Side-chain recognition between a nanobody and a DUF7455 domain-containing protein

A surface that mixes charged and nonpolar groups poses a chemical problem: covering hydrocarbon is generally favorable, but stripping water from a charge is costly unless a partner takes its place. The site on this target, a DUF7455 domain-containing protein, is such a surface, with leucines on strands and a helix alongside acidic and basic side chains. The binder is a nanobody (VHH) of 121 residues. All structures and binding outcomes here are a computer model's predictions, not measurements.

Target sequence: MTTAVADRTLTAADRCDRCGAQAYVRVVLETSGGELLFCGHHARAVEATLRPQTSEWHDETSRLHEKAAVPAE

Starting nanobody: QVQLVESGGGLVQAGGSLRLSCTASGYGFRILFMAWYRQAPGKERELVAAITLYGRTTYADSVKGRFTISRDNTKNTVSLQMDSLKPEDTAVYYCNAFVDDESLGKFEDFWGQGTQVTVSS

Predicted starting complex, target first:
């Protein structure tokens, strides 16, 4: 349950289509409707050139940062 | 550059099956996904099925359960097994590859010439 956890659309099972690492960004190509998933690194690497070709760019990379920051507690 | 060659189209009766094949040739590129699109006369091209480098598949609702996309990583070949064909599946089927040209830092779609699939009632 909980609304905050249930709002995420990508999980650890979702893999970057470029390297196989966990995906945090989902995009849909405008002209074809094709879907691609990217890890944070590859999403950043491709954003300038790929994003103009997309109808959806759903970026959840903030969750990568939140997971990595856990140990301070 | 990437070149795509389709095969396997033809005429088949409703309820029948066809298997389309597409082979990508070329070097110096990473193919992010391969896909099949179709276009019937007077209609827009539509996605039928796609498969990514790591095997993730996507299907149009109209073909789910009847069509199966698969990829042979050793040959850069994508196949579309089309079962339970219906007259509404009649179209030109195009192979598509979405490619990351790492040397140029750009993304490009490459398209095959198309193969006709005709499903008679």
């Amino acid at each position: 349950m909980t609304t905050a956890v249930a709002d995420r659309t990508l999980t650890a099972a979702d893999r970057c289509d470029r390297c196989g690492a966990q995906a945090y960004v989902r995009v849909v190509l405008e002209t074809s409707g094709g879907e691609l998933l990217f890890c944070g690194h590859h999403a950043r690497a491709v954003e300038a050139t790929l994003r103009p070709q997309t109808s959806e760019w759903h970026d959840e990379t903030s969750r990568l940062h939140e997971k990595a920051a856990v140990p301070a507690e | 550059q990437v070149q795509l060659v389709e095969s396997g189209g033809g005429l088949v009766q409703a309820g029948g099956s066809l298997r389309l094949s597409c082979t990508a040739s070329g070097y110096g590129f990473r193919i992010l996904f391969m896909a099949w699109y179709r276009q019937a006369p007077g209609k827009e091209r539509e996605l039928v099925a796609a498969i990514t480098l790591y095997g993730r598949t996507t299907y149009a609702d109209s073909v789910k359960g009847r069509f199966t996309i698969s990829r042979d990583n050793t040959k850069n070949t994508v196949s579309l097994q089309m079962d339970s064909l219906k007259p509404e599946d009649t179209a030109v089927y195009y192979c598509n590859a979405f490619v990351d040209d790492e040397s140029l830092g750009k993304f490009e779609d490459f398209w095959g010439q198309g193969t006709q699939v005709t499903v008679s009632s």

Residues are numbered sequentially along each chain, not by an antibody scheme. Every replacement is in the binder, and each trial is built on and compared with the running best, initially the starting nanobody.

1. Tyr54Ile replaces a CDR2 ring that rests on the target's loop residues Asp17, Cys19 and Gly20. The replacement is predicted to be beneficial and joins the running best. Isoleucine keeps the contact with target Asp17 and exchanges the others for Arg15, suggesting that a compact, branched side chain fits this part of the loop better.

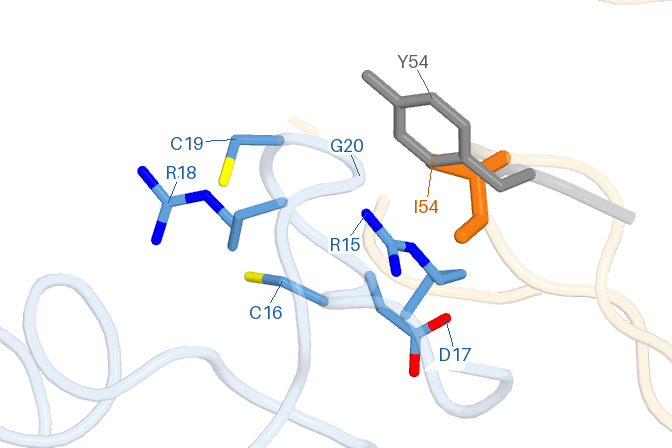
Tyr54Ile, with the old side chain in gray, the new one in orange and target residues Arg15 through Gly20 in blue. The close-ups each come from a single predicted structure, whose polar contacts are dashed; the description keeps to bonds found in a majority of the models.

2. Ser103Val + Phe107Leu alters CDR3, where the serine has no stable target contact and the phenylalanine lies against Val46, Thr49 and Leu50 of the target's helix. Computed binding goes down, and the pair is dropped. Val103 finds no lasting partner, while Leu107 loses target Thr49 and forms a backbone hydrogen bond to Gln53. Reduced coverage of the helix may matter, although this trial does not separate the replacements.

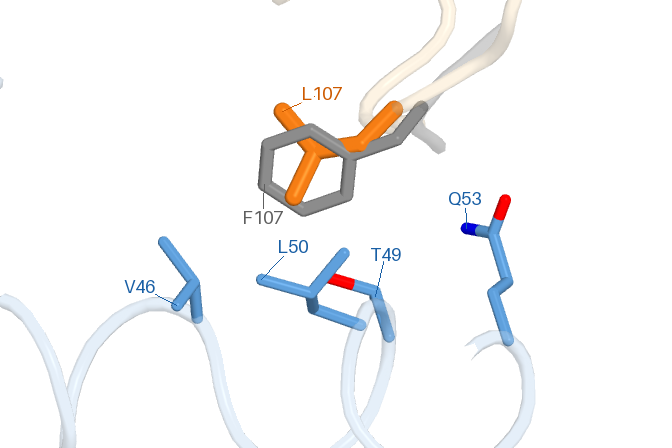
Phe107Leu beside target Val46, Thr49, Leu50 and Gln53.

3. Phe98Tyr adds a hydroxyl to a CDR3 ring seated on target Leu29, Leu36 and Leu50. By the model, the variant is less likely to bind, so Phe98 stays. Tyrosine touches the same leucines, and the cost plausibly comes from placing a polar group in nonpolar surroundings without a hydrogen-bond partner.

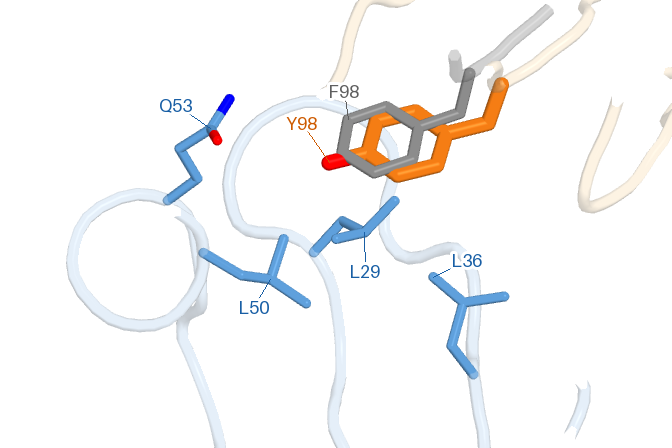
Phe98Tyr among target Leu29, Leu36, Leu50 and Gln53.

4. Arg30Trp + Phe107Asn removes a CDR1 positive charge near target Arg18, together with the ring covering target Val46, Thr49 and Leu50. The combination is predicted to be deleterious and is not kept. The model gives no reliable placement for the new residues, so contacts cannot show which is responsible.

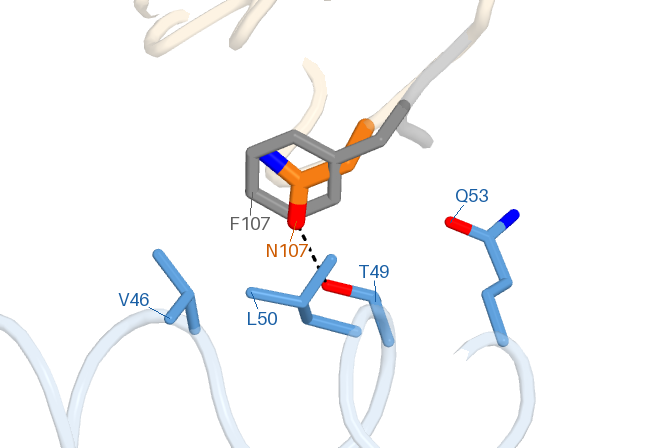
Phe107Asn with target Val46, Thr49, Leu50 and Gln53.

5. Phe107Asn alone exchanges that same helix-covering ring for a small amide. Computed binding falls, and the running best is unchanged. The bound geometry is again uncertain, but this replacement is enough to cause a loss, probably because asparagine is a poor match for the target's valine and leucine.

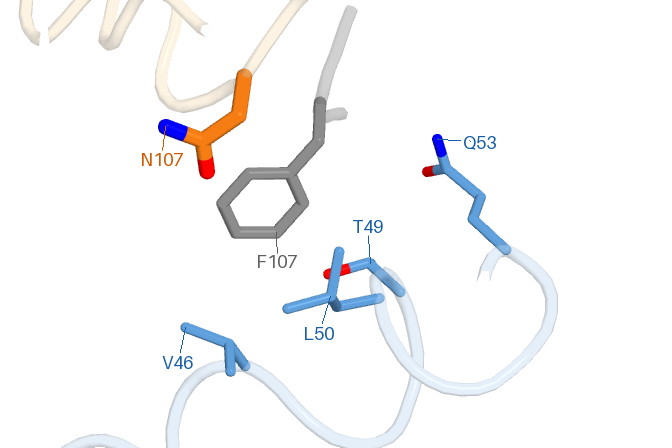
Phe107Asn laid onto the earlier design's pose, near target Val46, Thr49, Leu50 and Gln53.

6. Phe33Trp + Arg56Leu changes CDR1 and CDR2. Phe33 contacts target Leu29 and Leu36, while Arg56 forms salt bridges with target Asp17 and Glu35, hydrogen-bonds to the Glu35 backbone and leans on Leu37. The pair is predicted to be strongly deleterious and is discarded. No dependable pose emerges. Leucine cannot reproduce arginine's polar interactions, and tryptophan may crowd the target strand, so either could contribute.

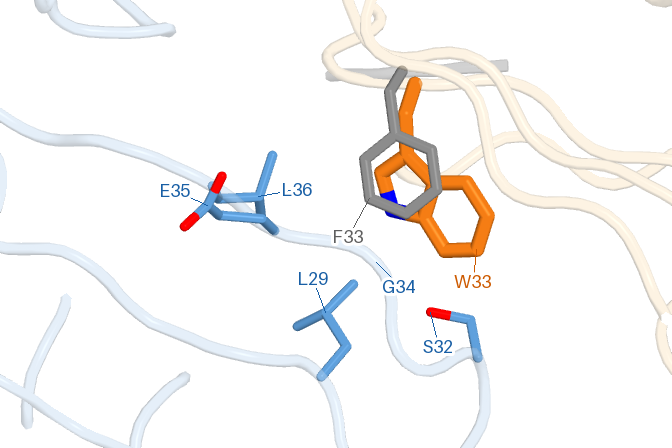
Phe33Trp near target Leu29, Ser32, Gly34, Glu35 and Leu36.

7. Leu32Ser shortens a CDR1 side chain that touches target Leu36. The replacement is predicted to be neutral, and the running best retains leucine. Serine still meets target Leu36, although binder Phe107 loses touch with target Thr49. A large nonpolar group appears dispensable at position 32.

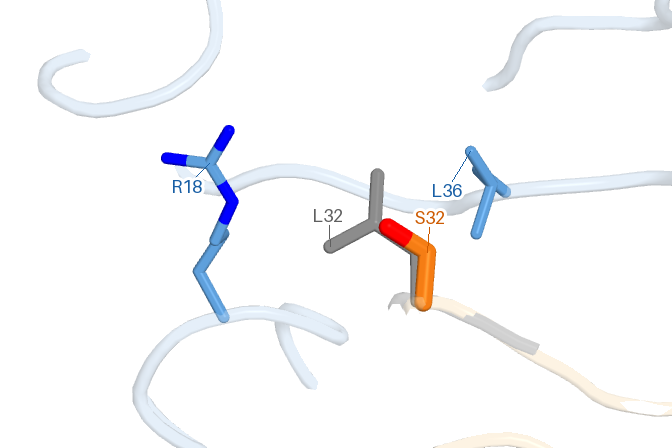
Leu32Ser alongside target Arg18 and Leu36.

8. Ile54Glu puts a carboxylate where isoleucine lies against target Arg15 and Asp17. The model finds this variant less likely to bind, and Ile54 remains. Glutamate loses the contact with target Arg15, forming no salt bridge, and stays beside Asp17. Lost packing and repulsion between the acids are both plausible causes.

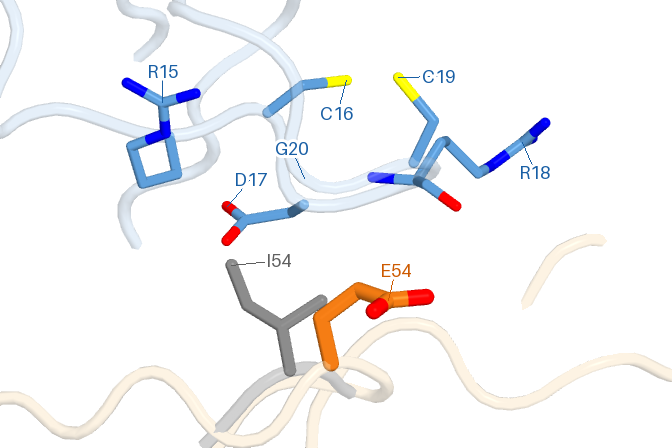
Ile54Glu against the target loop from Arg15 to Gly20.

9. Phe107Leu, now by itself, substitutes a smaller aliphatic group for the ring on target Val46, Thr49 and Leu50. Computed binding declines, and phenylalanine is retained. As in trial 2, leucine gives up target Thr49 and gains a backbone hydrogen bond to Gln53. In this background, that bond apparently fails to repay the lost packing.

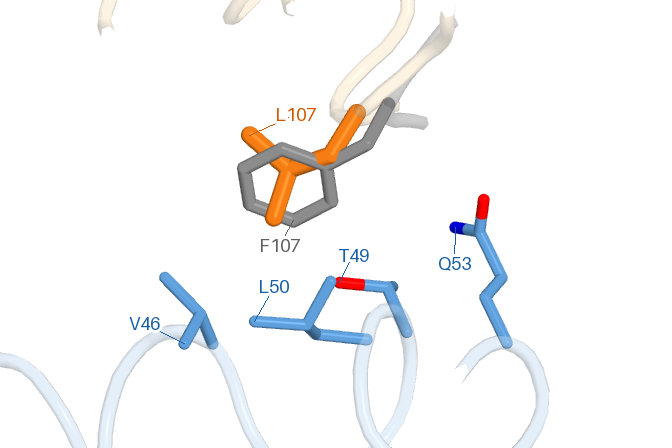
Phe107Leu facing target Val46, Thr49, Leu50 and Gln53.

10. Arg30Ile removes the CDR1 charge that sits close to the like charge of target Arg18. Computed binding goes up, and Ile30 is carried forward with Ile54. Isoleucine only grazes target Arg18, so the gain more probably reflects relief of repulsion than new packing.

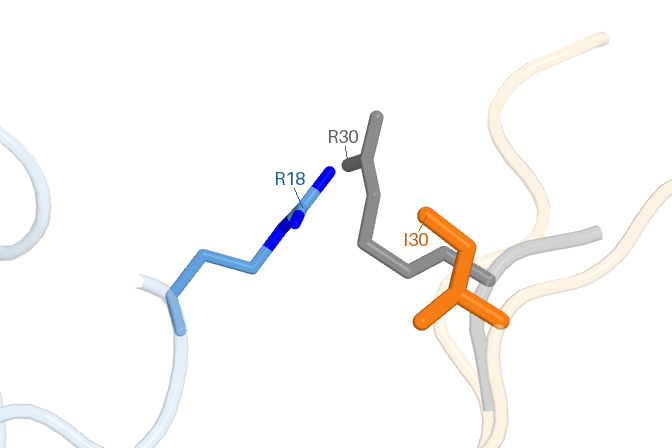
Arg30Ile next to target Arg18.

11. Arg56Phe + Asp109Ile replaces the arginine bridging target Asp17 and Glu35, and a CDR3 aspartate hydrogen-bonded to target Thr31. By the model, the variant is far less likely to bind, and neither replacement is kept. Its pose is unresolved. Neither new side chain can supply the former polar bonds, which may explain the loss without apportioning it.

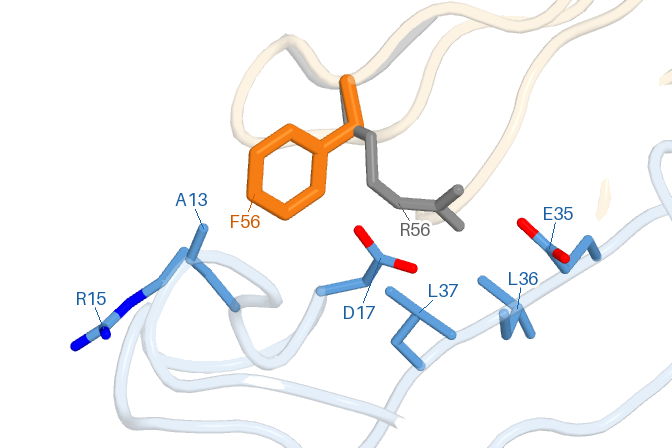
Arg56Phe laid onto the earlier design's pose, with target residues including Arg15, Asp17, Glu35 and Leu37.

12. Phe33Trp + Ile54Tyr enlarges a ring that now touches target Leu29, Gly34 and Leu36, and restores tyrosine where isoleucine meets target Arg15 and Asp17. The pair is predicted to be deleterious and is set aside. Trp33 retains only target Gly34, while Tyr54 shifts to target Cys19 and Gly20, hydrogen-bonding to the Cys19 backbone. Trial 1 suggests that tyrosine bears some of the cost, and the lost leucine contacts may add to it.

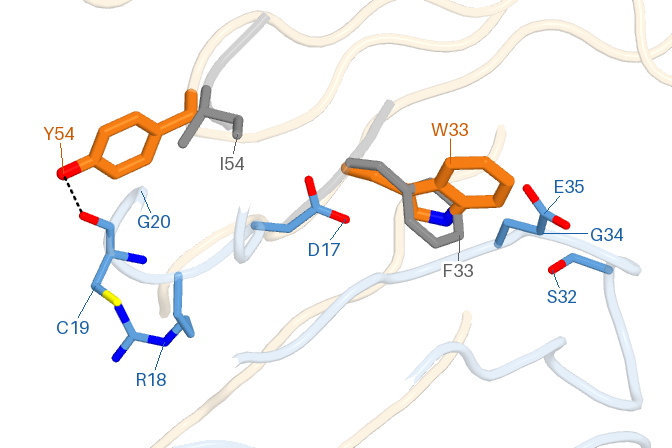
Phe33Trp + Ile54Tyr with target Asp17 through Gly20, Ser32, Gly34 and Glu35.

13. Phe107Leu is applied to the running best containing Ile30. Here the ring covers target Val46, Thr49 and Leu50, and the residue already makes a backbone hydrogen bond to Gln53. Computed binding is about unchanged, and Phe107 stays. Leucine preserves that bond but lies only against target Thr49. Its cost seems to depend on the background, and the contacts do not explain the difference from trial 9.

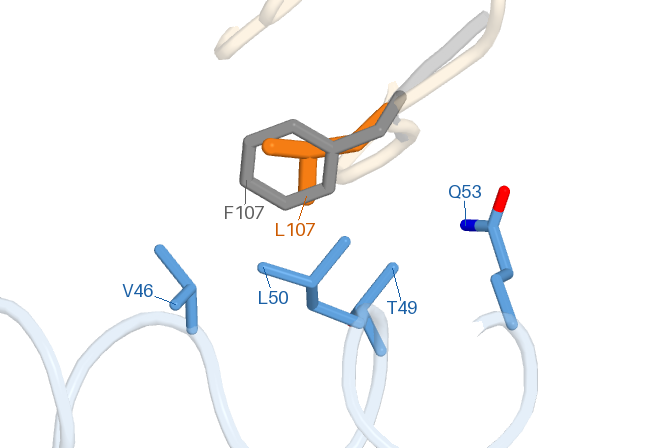
Phe107Leu shown with target Val46, Thr49, Leu50 and Gln53.

14. Phe98Thr + Asp109Phe takes the ring off target Leu29, Leu36 and Leu50 and introduces another in place of the aspartate bonded to target Thr31. Predicted binding weakens, leaving the running best as it is. Thr98 merely brushes target Leu29, and Phe109 settles against target Gln53. The new ring thus does not cover the vacated leucines, a likely cost, though the missing hydrogen bond may also count.

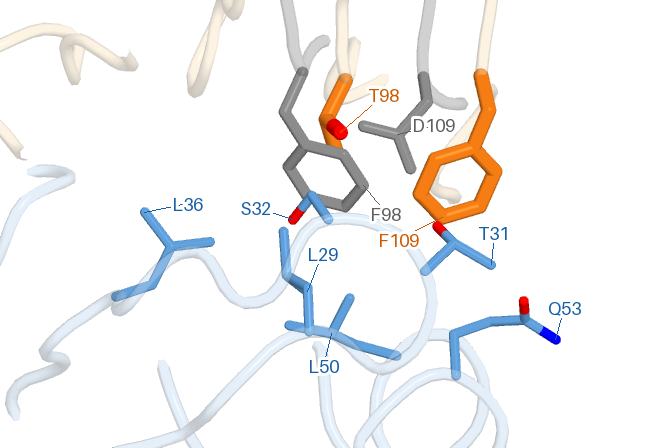
Phe98Thr + Asp109Phe amid target Leu29, Thr31, Ser32, Leu36, Leu50 and Gln53.

15. Thr52Arg + Arg56Met relocates an arginine within CDR2. Thr52 touches and hydrogen-bonds to target Asp17, while Arg56 pairs with target Asp17 and Glu35. Computed binding drops sharply, and the original arrangement stays. Arg52 takes over the salt bridges, the bond to the target's Glu35 backbone and the Leu37 contact. However, Met56 has no persistent partner, the threonine hydrogen bond is gone, and binder Trp111 leaves target Ser32. Reproducing the charge pairing is apparently insufficient when its geometry and supporting contacts change.

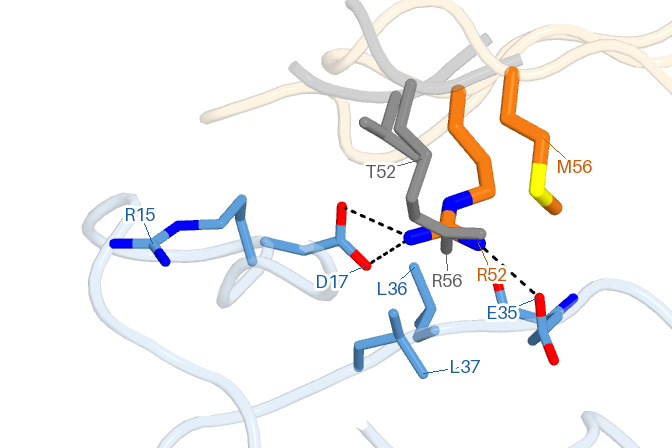
Thr52Arg + Arg56Met near target Arg15, Asp17, Glu35, Leu36 and Leu37.

16. Phe33Asp + Arg56Asp puts acids in place of the ring on target Leu29, Gly34 and Leu36 and the arginine paired with target Asp17 and Glu35. The combination is predicted to be strongly deleterious and is dropped. The model cannot place it with confidence. Repulsion from the target's acids and loss of nonpolar contact are reasonable explanations.

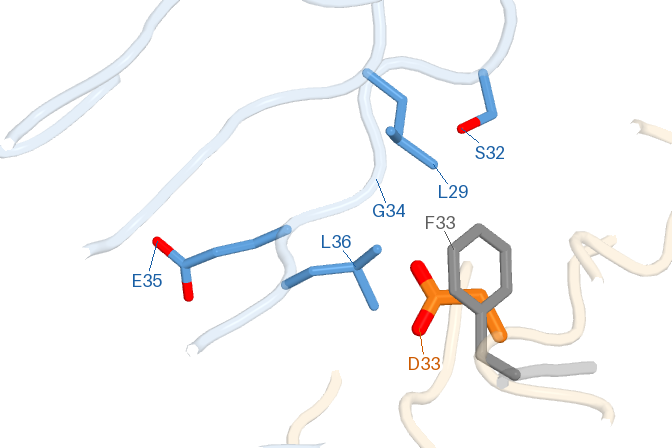
Phe33Asp beside target Leu29, Ser32, Gly34, Glu35 and Leu36.

17. Phe33Arg + Leu104Arg replaces the same ring on target Leu29, Gly34 and Leu36, along with a CDR3 leucine that has no regular partner. By the model, this variant is far more likely to bind, and it becomes the running best. Arg33 lies along target Gly34 and Leu36 without a salt bridge, and Arg104 makes no sustained contact. These contacts do not explain the large gain. Added positive charge may complement the target's acids at a distance, but neither replacement can be credited alone.

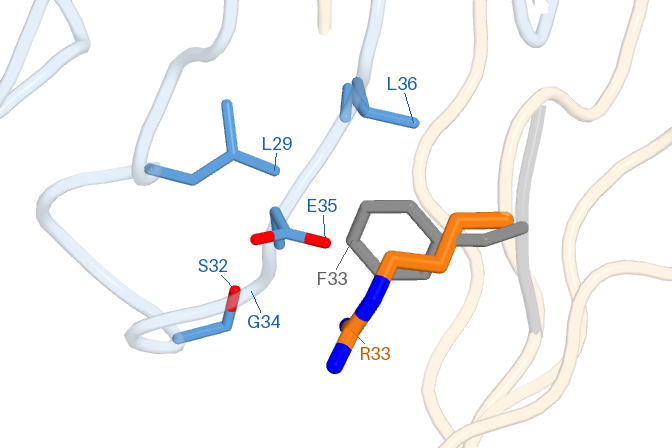
Phe33Arg beside target Leu29, Ser32, Gly34, Glu35 and Leu36.

18. Phe98Leu keeps a nonpolar side chain on target Leu29, Leu36 and Leu50 but reduces its size. Computed binding falls steeply, so the ring is retained. Leucine no longer reaches target Leu50, and binder Phe107 loses target Thr49, although binder Asp100 gains a salt bridge with target Arg18. Phenylalanine's reach from the strands to the helix appears to matter, beyond its hydrophobicity.

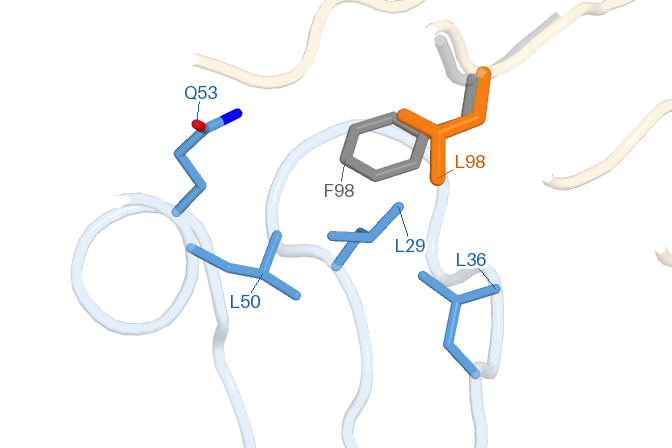
Phe98Leu among target Leu29, Leu36, Leu50 and Gln53.

19. Ile54Tyr + Ser103Ala replaces the isoleucine on target Arg15 and Asp17 and a serine without a stable contact. The pair is predicted to be deleterious and is not adopted. Tyr54 touches target Asp17 and Cys19 but not Arg15, and Ala103 remains unengaged. Target Arg18 gains a contact with binder Leu32 and a salt bridge with binder Asp100, evidently without compensating. Given trial 1, tyrosine is the likelier cause, though it is not isolated here.

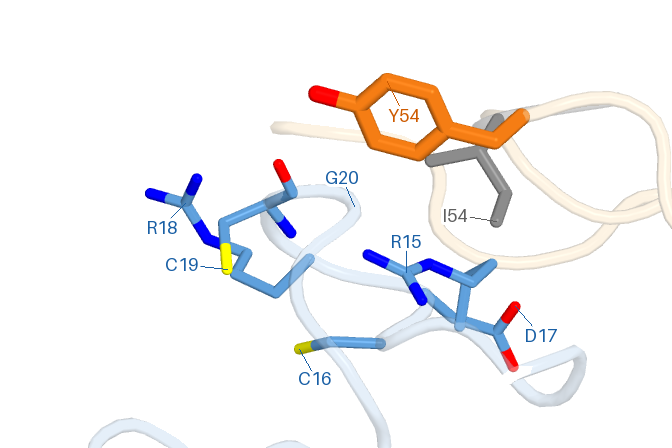
Ile54Tyr along target residues Arg15 through Gly20.

The overall best design comes from trial 17 and carries Arg30Ile + Phe33Arg + Tyr54Ile + Leu104Arg. Its computed binding is far better than that of the starting nanobody, and its interface is predicted with confidence.

Final nanobody: QVQLVESGGGLVQAGGSLRLSCTASGYGFIILRMAWYRQAPGKERELVAAITLIGRTTYADSVKGRFTISRDNTKNTVSLQMDSLKPEDTAVYYCNAFVDDESRGKFEDFWGQGTQVTVSS

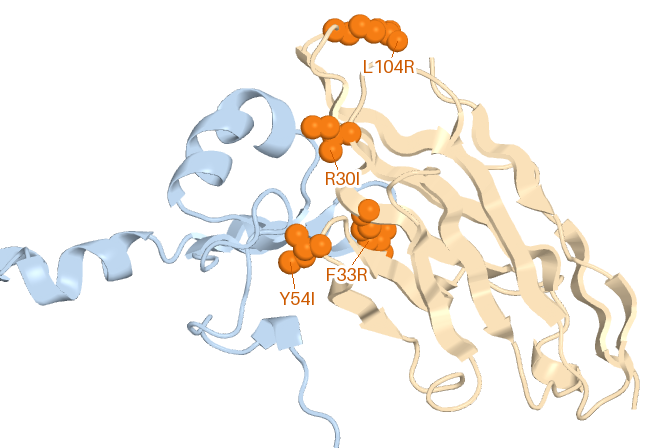
The whole final complex, with the target in pale blue, the binder in pale orange and the side chains that differ from the start as orange spheres.

On the nonpolar side of this site, the predictions favor aromatic cover from CDR3. Binder Phe98 spans target Leu29, Leu36 and Leu50, and even conservative replacement by tyrosine or leucine lowers computed binding. Phenylalanine is also the most dependable choice at binder position 107, against the helix, where asparagine is disfavored and leucine is at best neutral.

On the polar side, the predictions favor binder Arg56 paired with target Asp17 and Glu35, supported by binder Thr52. Every variant lacking Arg56 fares far worse in the model, although each carries a second replacement. At binder position 54, isoleucine reaches target Arg15 and is preferred to tyrosine or glutamate. The final model also has framework residues Tyr37, Arg45 and Trp111 engaging the target's Thr31 and Ser32 loop, and binder Glu102 paired with target Arg18, though no trial tests these positions.

Around this core, the model favors uncharged isoleucine at binder position 30 and arginines at 33 and 104 taken together, while position 32 tolerates serine. The predicted liabilities to avoid are like charges close to target Arg18 or Asp17, removal or relocation of the bridging arginine, and smaller or more polar side chains at the center of the target's leucine patch.